# Fitting a minibinder to a DIM6/NTAB family protein

The starting design is a 94-residue minibinder that lays a short strand alongside one of its target's strands and rests its first helix on the neighbouring surface. The target is a conserved protein of the DIM6/NTAB family from Thermotogae.

Target sequence: MPVVVIGTMNEERPNYTTIALCGVVEVQPPMIQISLAKSRLSCKNIEDTGYFSVNVPSLDMLRGVDYMGIHSGKTTDKSELFRTFLGEKGNVPMIEEAPLNMECELVSKFEFGGAHIAFVGEVVQTYCSESCLVDGLPNIKKISPVTFSVYDNSYWSIGMHLGKAWNIGIKYTPPKEGTD

Starting design: GRPENHVEIQDTVEFAFAANEISRYIAQNADKLTDPEFVKKIEEQMEKARKNAIEVARENPDDKKTVKINLKGIYRIVRDLLEQLEKFVEEQSQ

The predicted pose of the binder on its target:
Amino acid sequence: MPVVVIGTMNEERPNYTTIALCGVVEVQPPMIQISLAKSRLSCKNIEDTGYFSVNVPSLDMLRGVDYMGIHSGKTTDKSELFRTFLGEKGNVPMIEEAPLNMECELVSKFEFGGAHIAFVGEVVQTYCSESCLVDGLPNIKKISPVTFSVYDNSYWSIGMHLGKAWNIGIKYTPPKEGTD
Amino acid sequence: GRPENHVEIQDTVEFAFAANEISRYIAQNADKLTDPEFVKKIEEQMEKARKNAIEVARENPDDKKTVKINLKGIYRIVRDLLEQLEKFVEEQSQ
């Protein structure tokens, strides 16, 4: 699960919260899903403004990001940990120190009877640190994102490059049929 | 406004997502893509489009209008390639 920081605007004040319940749910147009505890101020802010940001922190931000996750109910204290800039589409707060930022326009929300609300947003703008681009594209090694292990509550870095998707499996030979 | 060390990459992201769909579609429909020369042509055209997108971004780092116009053209090529693949697969199913 990727570790991300969600930015929302609360009456002209930035609000940030750390989550690991995040994923891509559509490719065309690009859409991302996040899940937030129902009691979090971010839920109200998304419903009121129709926007949220997804900020992808680098490894060197990890201690501040974990602090934000612990203190997610205190909006003003966290807005001073990192510098804020506003997205052009919805004036959603974004973390300047984060190498990758996605500005999301709310499409849908879903409740599944638990403690969380799932929000789906269309990615209407993406910002990336220039130092993290290779040939004009985001480079995941330069971004150095954080992975969260849900089972044991631990953070991990990305590992080595393993090959191209939709390619490295072409010459794989499955075990013979009838080996059940 | 955005910081000076950040660039807007939405057009590049949308291109990359579209190009990745071609690779996925070919892999998942390999049993229906029975003309290897057709698939090879599609893959060659997609790789050419990918190289052109990279070259446009590299050659025009500060001219966002030129980059955006060229990426839109390349994006349309990638979408057309996917449509050709879809049409071929659909004709095999009829």
């Amino acid at each position: 699960m990727p570790v991300v920081v969600i930015g929302t605007m609360n009456e002209e004040r930035p609000n940030y919260t750390t989550i690991a319940l995040c994923g891509v749910v559509e490719v065309q147009p690009p859409m991302i899903q996040i899940s937030l505890a129902k009691s979090r101020l971010s839920c109200k802010n998304i419903e009121d403004t129709g926007y949220f940001s997804v900020n992808v922190p680098s490894l060197d931000m990890l201690r501040g990001v974990d602090y934000m996750g612990i203190h997610s109910g205190k909006t003003t204290d966290k807005s001073e940990l990192f510098r804020t800039f506003l997205g052009e589409k919805g004036n959603v707060p974004m973390i300047e120190e984060a190498p990758l930022n996605m500005e999301c326009e709310l499409v849908s929300k879903f409740e599944f009877g638990g403690a969380h609300i799932a929000f789906v947003g269309e990615v209407v703008q993406t910002y990336c640190s220039e130092s993290c681009l290779v040939d004009g594209l985001p480079n995941i090694k330069k971004i150095s994102p954080v992975t969260f292990s849900v089972y044991d509550n631990s953070y991990w870095s990305i590992g080595m490059h393993l090959g191209k998707a939709w390619n490295i499996g072409i010459k794989y030979t499955p075990p013979k049929e009838g080996t059940d | 406004g955005r910081p000076e060390n950040h660039v807007e990459i939405q057009d590049t992201v949308e291109f990359a997502f579209a190009a990745n769909e071609i690779s996925r579609y070919i892999a998942q429909n390999a049993d229906k893509l029975t003309d290897p020369e057709f698939v090879k042509k599609i893959e060659e055209q997609m790789e050419k489009a990918r190289k052109n997108a990279i070259e446009v971004a590299r050659e025009n780092p500060d001219d966002k209008k030129t980059v955006k116009i060229n990426l839109k053209g390349i994006y349309r090529i990638v979408r057309d390639l996917l449509e050709q693949l879809e049409k071929f697969v659909e004709e095999q199913s009829q």

Binder N5, V7 and I9 make backbone hydrogen bonds with target E130, C128 and T126. Binder H6 and Q10 add hydrogen bonds on either side, and the first helix runs past target P30 and V27 to W166.

All structures and binding outcomes here are computed, and none has been measured. Each variant is built on, and compared with, the current lead, meaning the best design so far.

## The paired strand and the helices behind it

Do G1Q, I9V and Q10Y make the binder less effective? Yes, it is predicted to be less effective. Binder G1 only grazes the target, but I9 nestles among target T126, C128, L133 and P138, and binder Q10 hydrogen-bonds to target V123 and T126. Valine may underfill its site and tyrosine may crowd its own, but the variant cannot be placed reliably, and the effects cannot be separated.

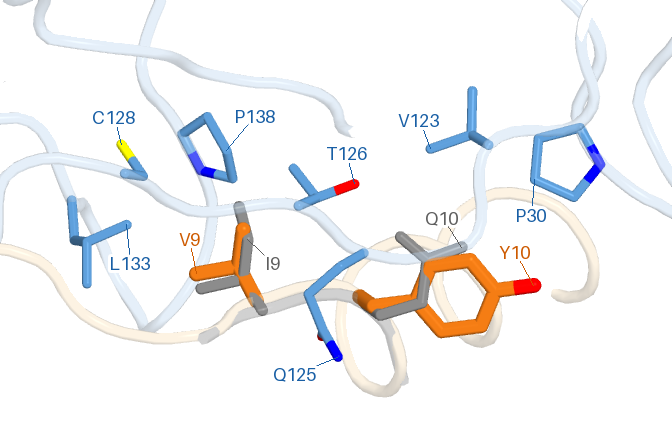
I9V and Q10Y, with old side chains gray and new ones orange, near target V123, T126, L133 and P138 in blue. Here and below, any dashes link polar atoms that lie close in one sampled model; the text follows the consensus of the predictions, so the two can differ.

Tighter or looser binding after E4A, E8D and I9D? Neither, really, in the prediction. Binder position 4 has no lasting contact either way. The aspartates lose E8's contacts with target Q125 and Y127 and all those of I9, and the binder sits differently. The tie therefore does not show that a charge suits I9's hydrophobic site.

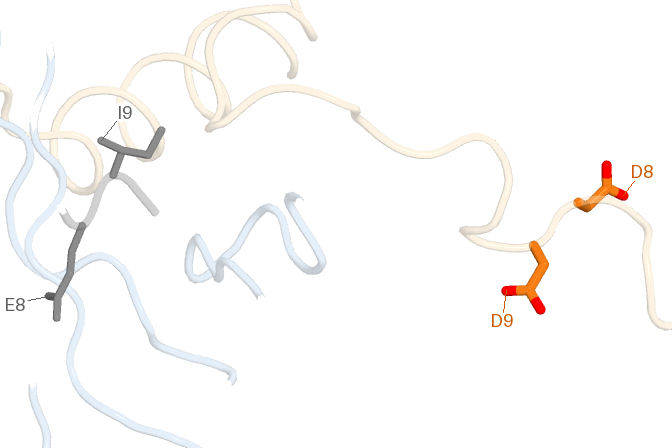
E8D and I9D, with the old binder laid onto the new pose.

Is the K87E variant a poorer binder than the current lead? No, it is modelled as equivalent. Neither side chain at this third-helix position holds onto the target, which probably explains why reversing the charge matters little.

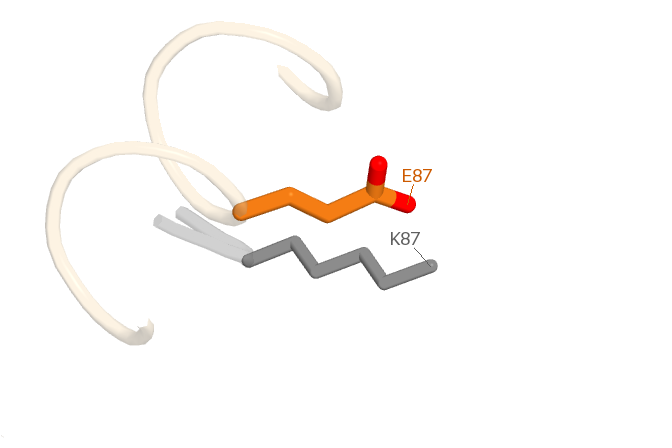
K87E, with no target residue near enough to draw.

Do E14S, A27V and R58H give the target a stronger partner? No, a weaker one is predicted. In the lead's first helix, E14 touches target P30 and A27 touches target W166, while R58 in the second helix has no steady partner. Serine could be too short or valine too bulky, but there is no dependable pose to settle it.

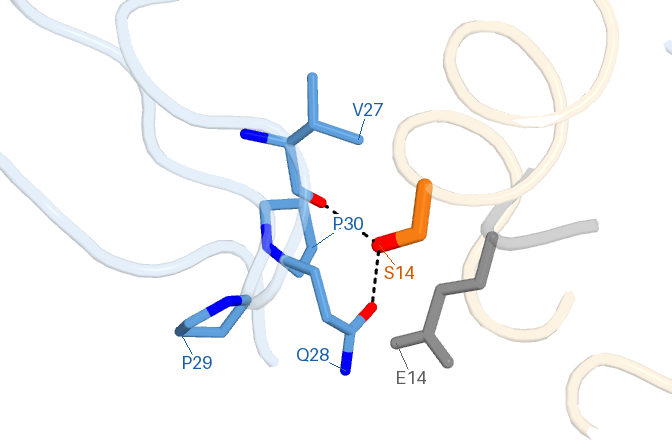
E14S beside target V27, Q28, P29 and P30.

Consider F38L. Does it raise, lower or preserve binding? It preserves predicted binding. This second-helix position stays hydrophobic, and neither residue engages the target.

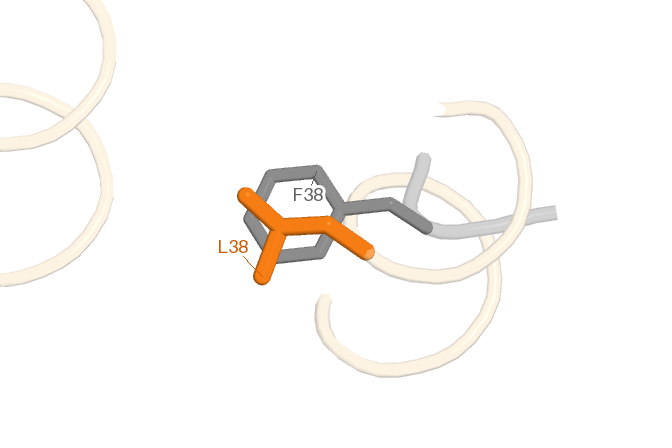
F38L, with no target residue within drawing range.

Would dropping the P3R, I9L and I54M variant mean missing a better binder? No, computed binding declines. Binder P3 lies against target F85 and E96, and binder I54 against target D135. Losing proline could loosen the opening loop, and leucine's different branching might fit poorly beside target L133 and P138. With the variant's placement uncertain, both remain guesses.

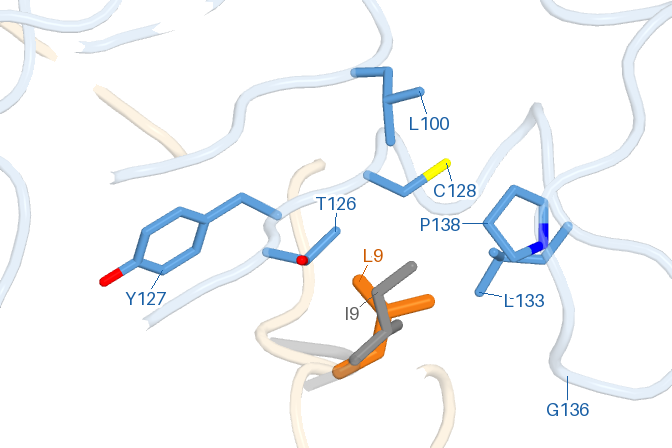
I9L among target T126, C128, L133 and P138.

## The first helix and the target loop around L137

Do V7L, Q10T and T12V render the binder less effective? Yes, by prediction. In the lead, V7 touches target L133 and T12 touches target L137. Threonine may be too short to reproduce binder Q10's hydrogen bonds, though no trustworthy pose emerges and any of the mutations could contribute.

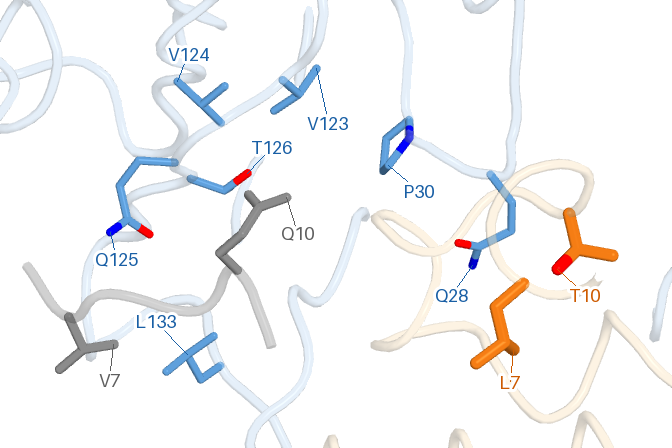
Q10T and V7L laid onto the earlier design's pose, near target V123, Q125, T126 and L133.

Tighter or looser after I54L? Neither, as modelled. This second-helix residue shifts its contact from target D135 to G136, and binder E21 loses touch with target V27. Either hydrophobic shape seems acceptable beside this loop.

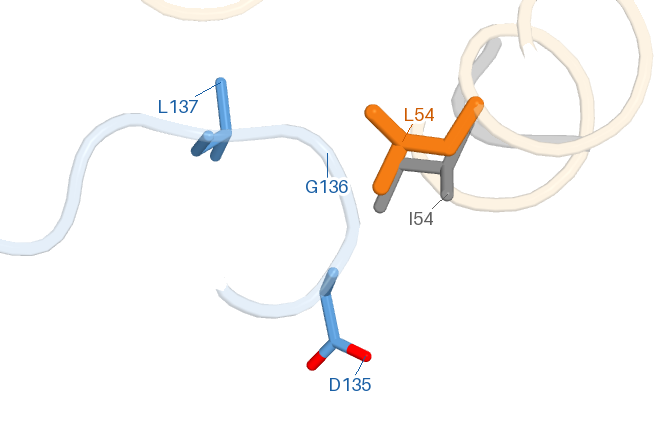
I54L near target D135, G136 and L137, with the old binder laid onto the new pose.

Is the E8K, A18P and S23N variant a poorer binder than the current lead? Yes, it is predicted to be poorer. Lysine should relieve the repulsion between binder E8 and target E88, and binder A18 and S23 only brush target Q28 and W166. Proline in mid-helix is a plausible culprit because it interrupts backbone hydrogen bonding, but the complex is too uncertain to confirm this.

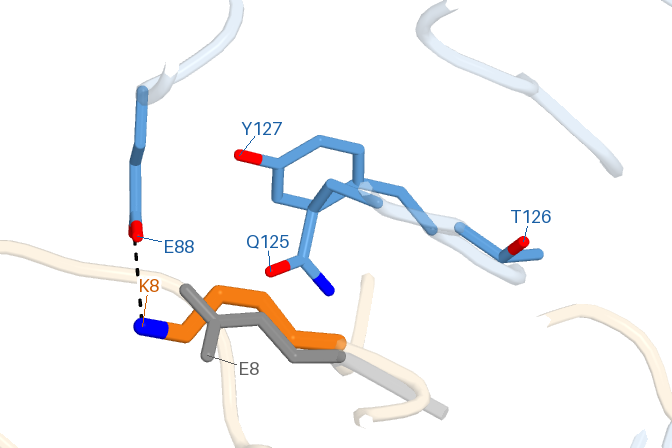
E8K near target E88, Q125 and Y127.

Might Q10N, V13I and I54V give the target a stronger partner? No, the computed partner is weaker, with no reliable placement. Binder V13 had rested on target T126, and binder I54 on target D135. Asparagine keeps glutamine's amide on a shorter arm, so it may fall short of the target backbone, although the other mutations cloud that reading.

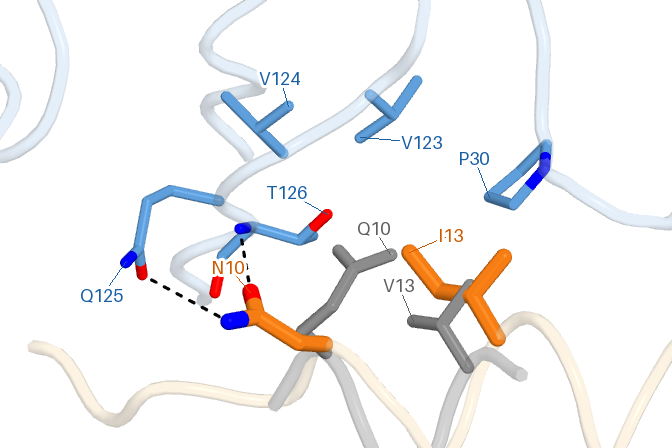
Q10N and V13I beside target P30 and V123 through T126.

Consider Q10W alone. Does it raise, lower or preserve binding? It lowers predicted binding. Glutamine fits against target V123, V124 and Q125 while hydrogen-bonding to V123 and T126, whereas the tryptophan variant finds no convincing pose. The site appears to need a slim side chain that both donates and accepts hydrogen bonds, consistent with the tyrosine, threonine and asparagine variants.

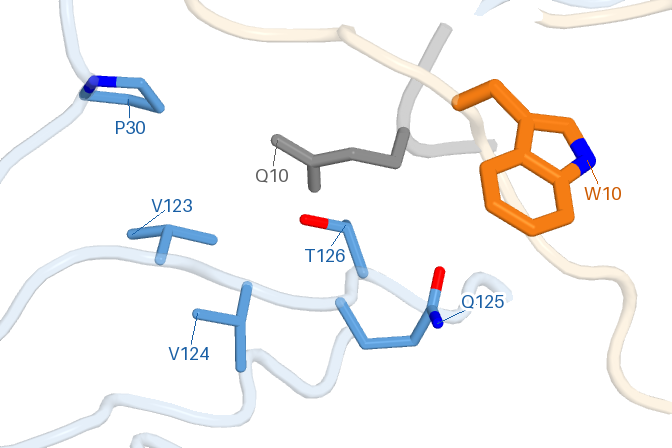
Q10W with target P30, V123, V124, Q125 and T126.

## Charged positions around the interface

Would skipping E8P, L82K and K87E mean missing a better binder? Yes, this variant is predicted to bind better, and it becomes the current lead with all three mutations. Binder P8 keeps the contact with target Y127 and removes a negative charge near target E88. Binder H6 trades contact with target C128 and S129 for F85 and E96, while binder E21 leaves target V27.

Binder positions 82 and 87 have no steady contacts before or after, and K87E alone was neutral. Proline may help by easing repulsion and stiffening the backbone, but its effect is not isolated from that of L82K.

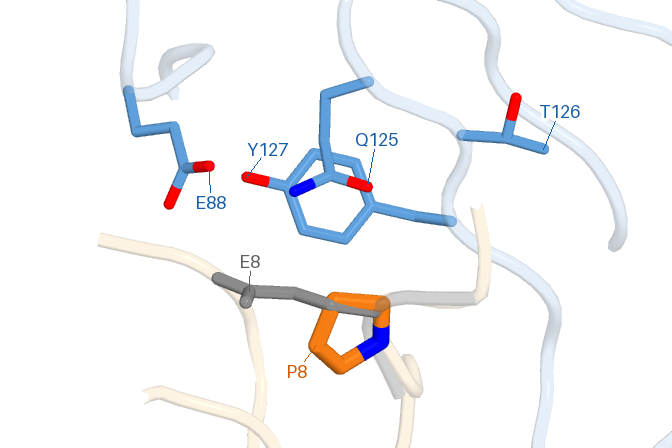
E8P near target E88, Q125 and Y127.

Does E14R make the binder less effective? No, it is modelled as equally effective, and the lead stays. Arginine still touches target P30 and adds a salt bridge to target E122, while contacts appear elsewhere with target W166, L137 and G136. The cost of drawing charges out of water may cancel the gain.

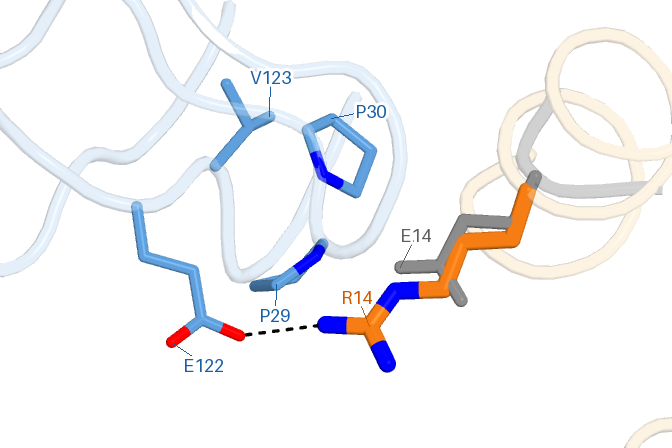
E14R beside target P29, P30, E122 and V123.

Tighter or looser binding after R50L? Far tighter, the prediction says, and L50 joins the current lead. Neither arginine nor leucine at this second-helix position steadily contacts the target. Elsewhere, binder F17 gains contact with target V24, and binder N20 hydrogen-bonds to target W166.

However, binder T12 and I54 lose target L137 and D135, and target E88 loses a salt bridge with binder K64 while the like-charged binder D62 comes close. Leucine may help the helices settle differently, but the contacts do not explain so large a gain.

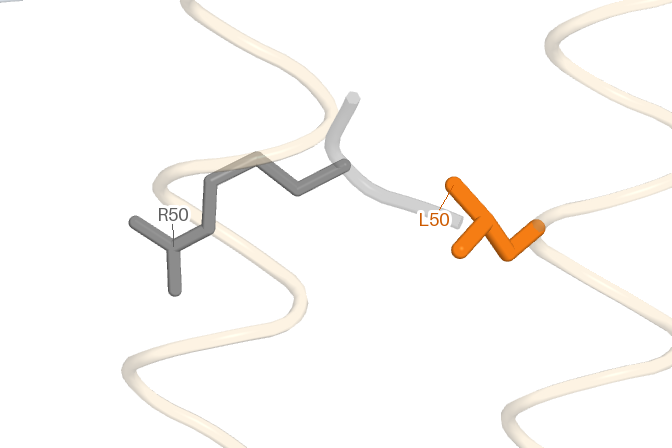
R50L, with the old binder laid onto the new pose.

## Ring side chains against the target

Is the V13A, F17Y and E91W variant poorer than the current lead? No, its expected binding is equivalent, and it is not carried forward. Alanine only skims target T126, and tyrosine keeps target V27 and P30 but loses V24. Tryptophan gives up a salt bridge to target K171 while lying against it and I170. Gains elsewhere, including a hydrogen bond from binder H6 to target N101, may offset the losses.

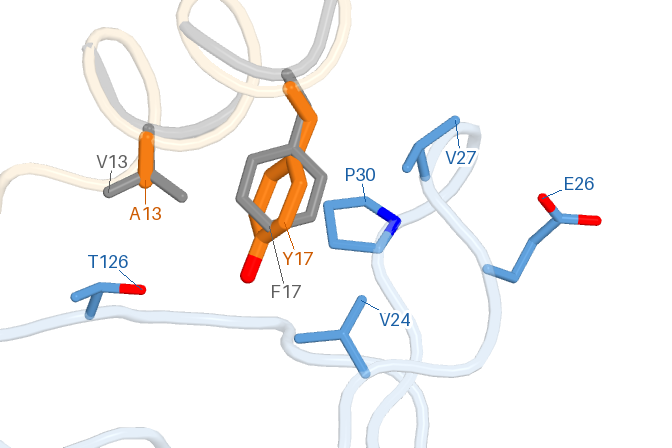
F17Y and V13A near target V24, V27, P30 and T126.

Do G1N, H6F and K72R give the target a stronger partner? No, a far weaker one is predicted. Binder position 1 grazes target F85 either way. Phenylalanine lies against target E96, A98, P99 and Y127 through S129, but cannot make histidine's hydrogen bonds to the E96 and A98 backbone. That loss is a likely cause, though not an isolated one: binder position 72 also loses target D135, and binder F17 and N20 lose target V24 and W166.

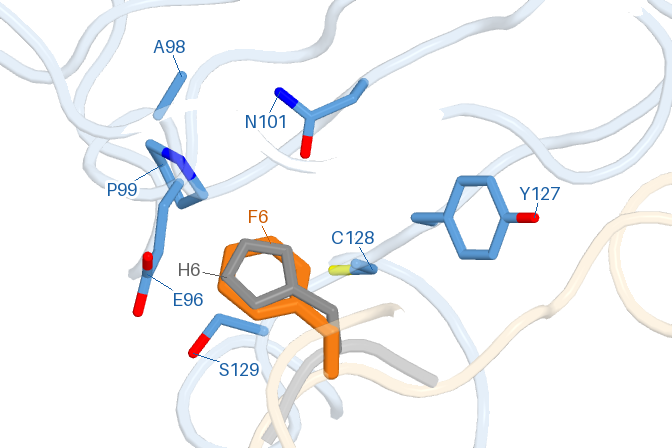
H6F among target E96, A98, P99, N101 and Y127.

## What this target wants

The best design carries E8P, R50L, L82K and K87E. It is predicted to bind far better than the start, with a confidently modelled interface.

Final design: GRPENHVPIQDTVEFAFAANEISRYIAQNADKLTDPEFVKKIEEQMEKALKNAIEVARENPDDKKTVKINLKGIYRIVRDLKEQLEEFVEEQSQ

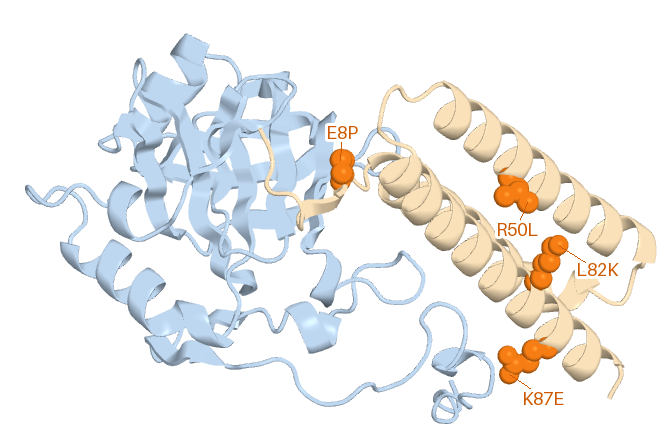
The final complex, with the target pale blue, the binder pale orange and side chains that differ from the start as orange spheres.

The predictions favor backbone pairing from binder N5, V7 and I9 to target E130, C128 and T126, with isoleucine filling the hydrophobic site by target L133 and P138. Around that pairing, they favor polar side chains that reach the target backbone: glutamine at binder position 10 and, on less direct evidence, histidine at 6.

Further along, the favored design sets an aromatic ring at binder position 17 against target V24, V27 and P30, and meets target W166 with binder N20, R24 and A27. Its third helix adds salt bridges from K65, R76 and E91 to target E130, D135 and K171. Leucine at binder position 50 is strongly favored despite making no steady contact, and proline at 8 is favored in combination with K82 and E87.

The predictions argue against replacing binder Q10 and, more tentatively, against a nonpolar ring at position 6 or a proline in the middle of the first helix. They also give no reason to expect tighter binding from an extra salt bridge alone.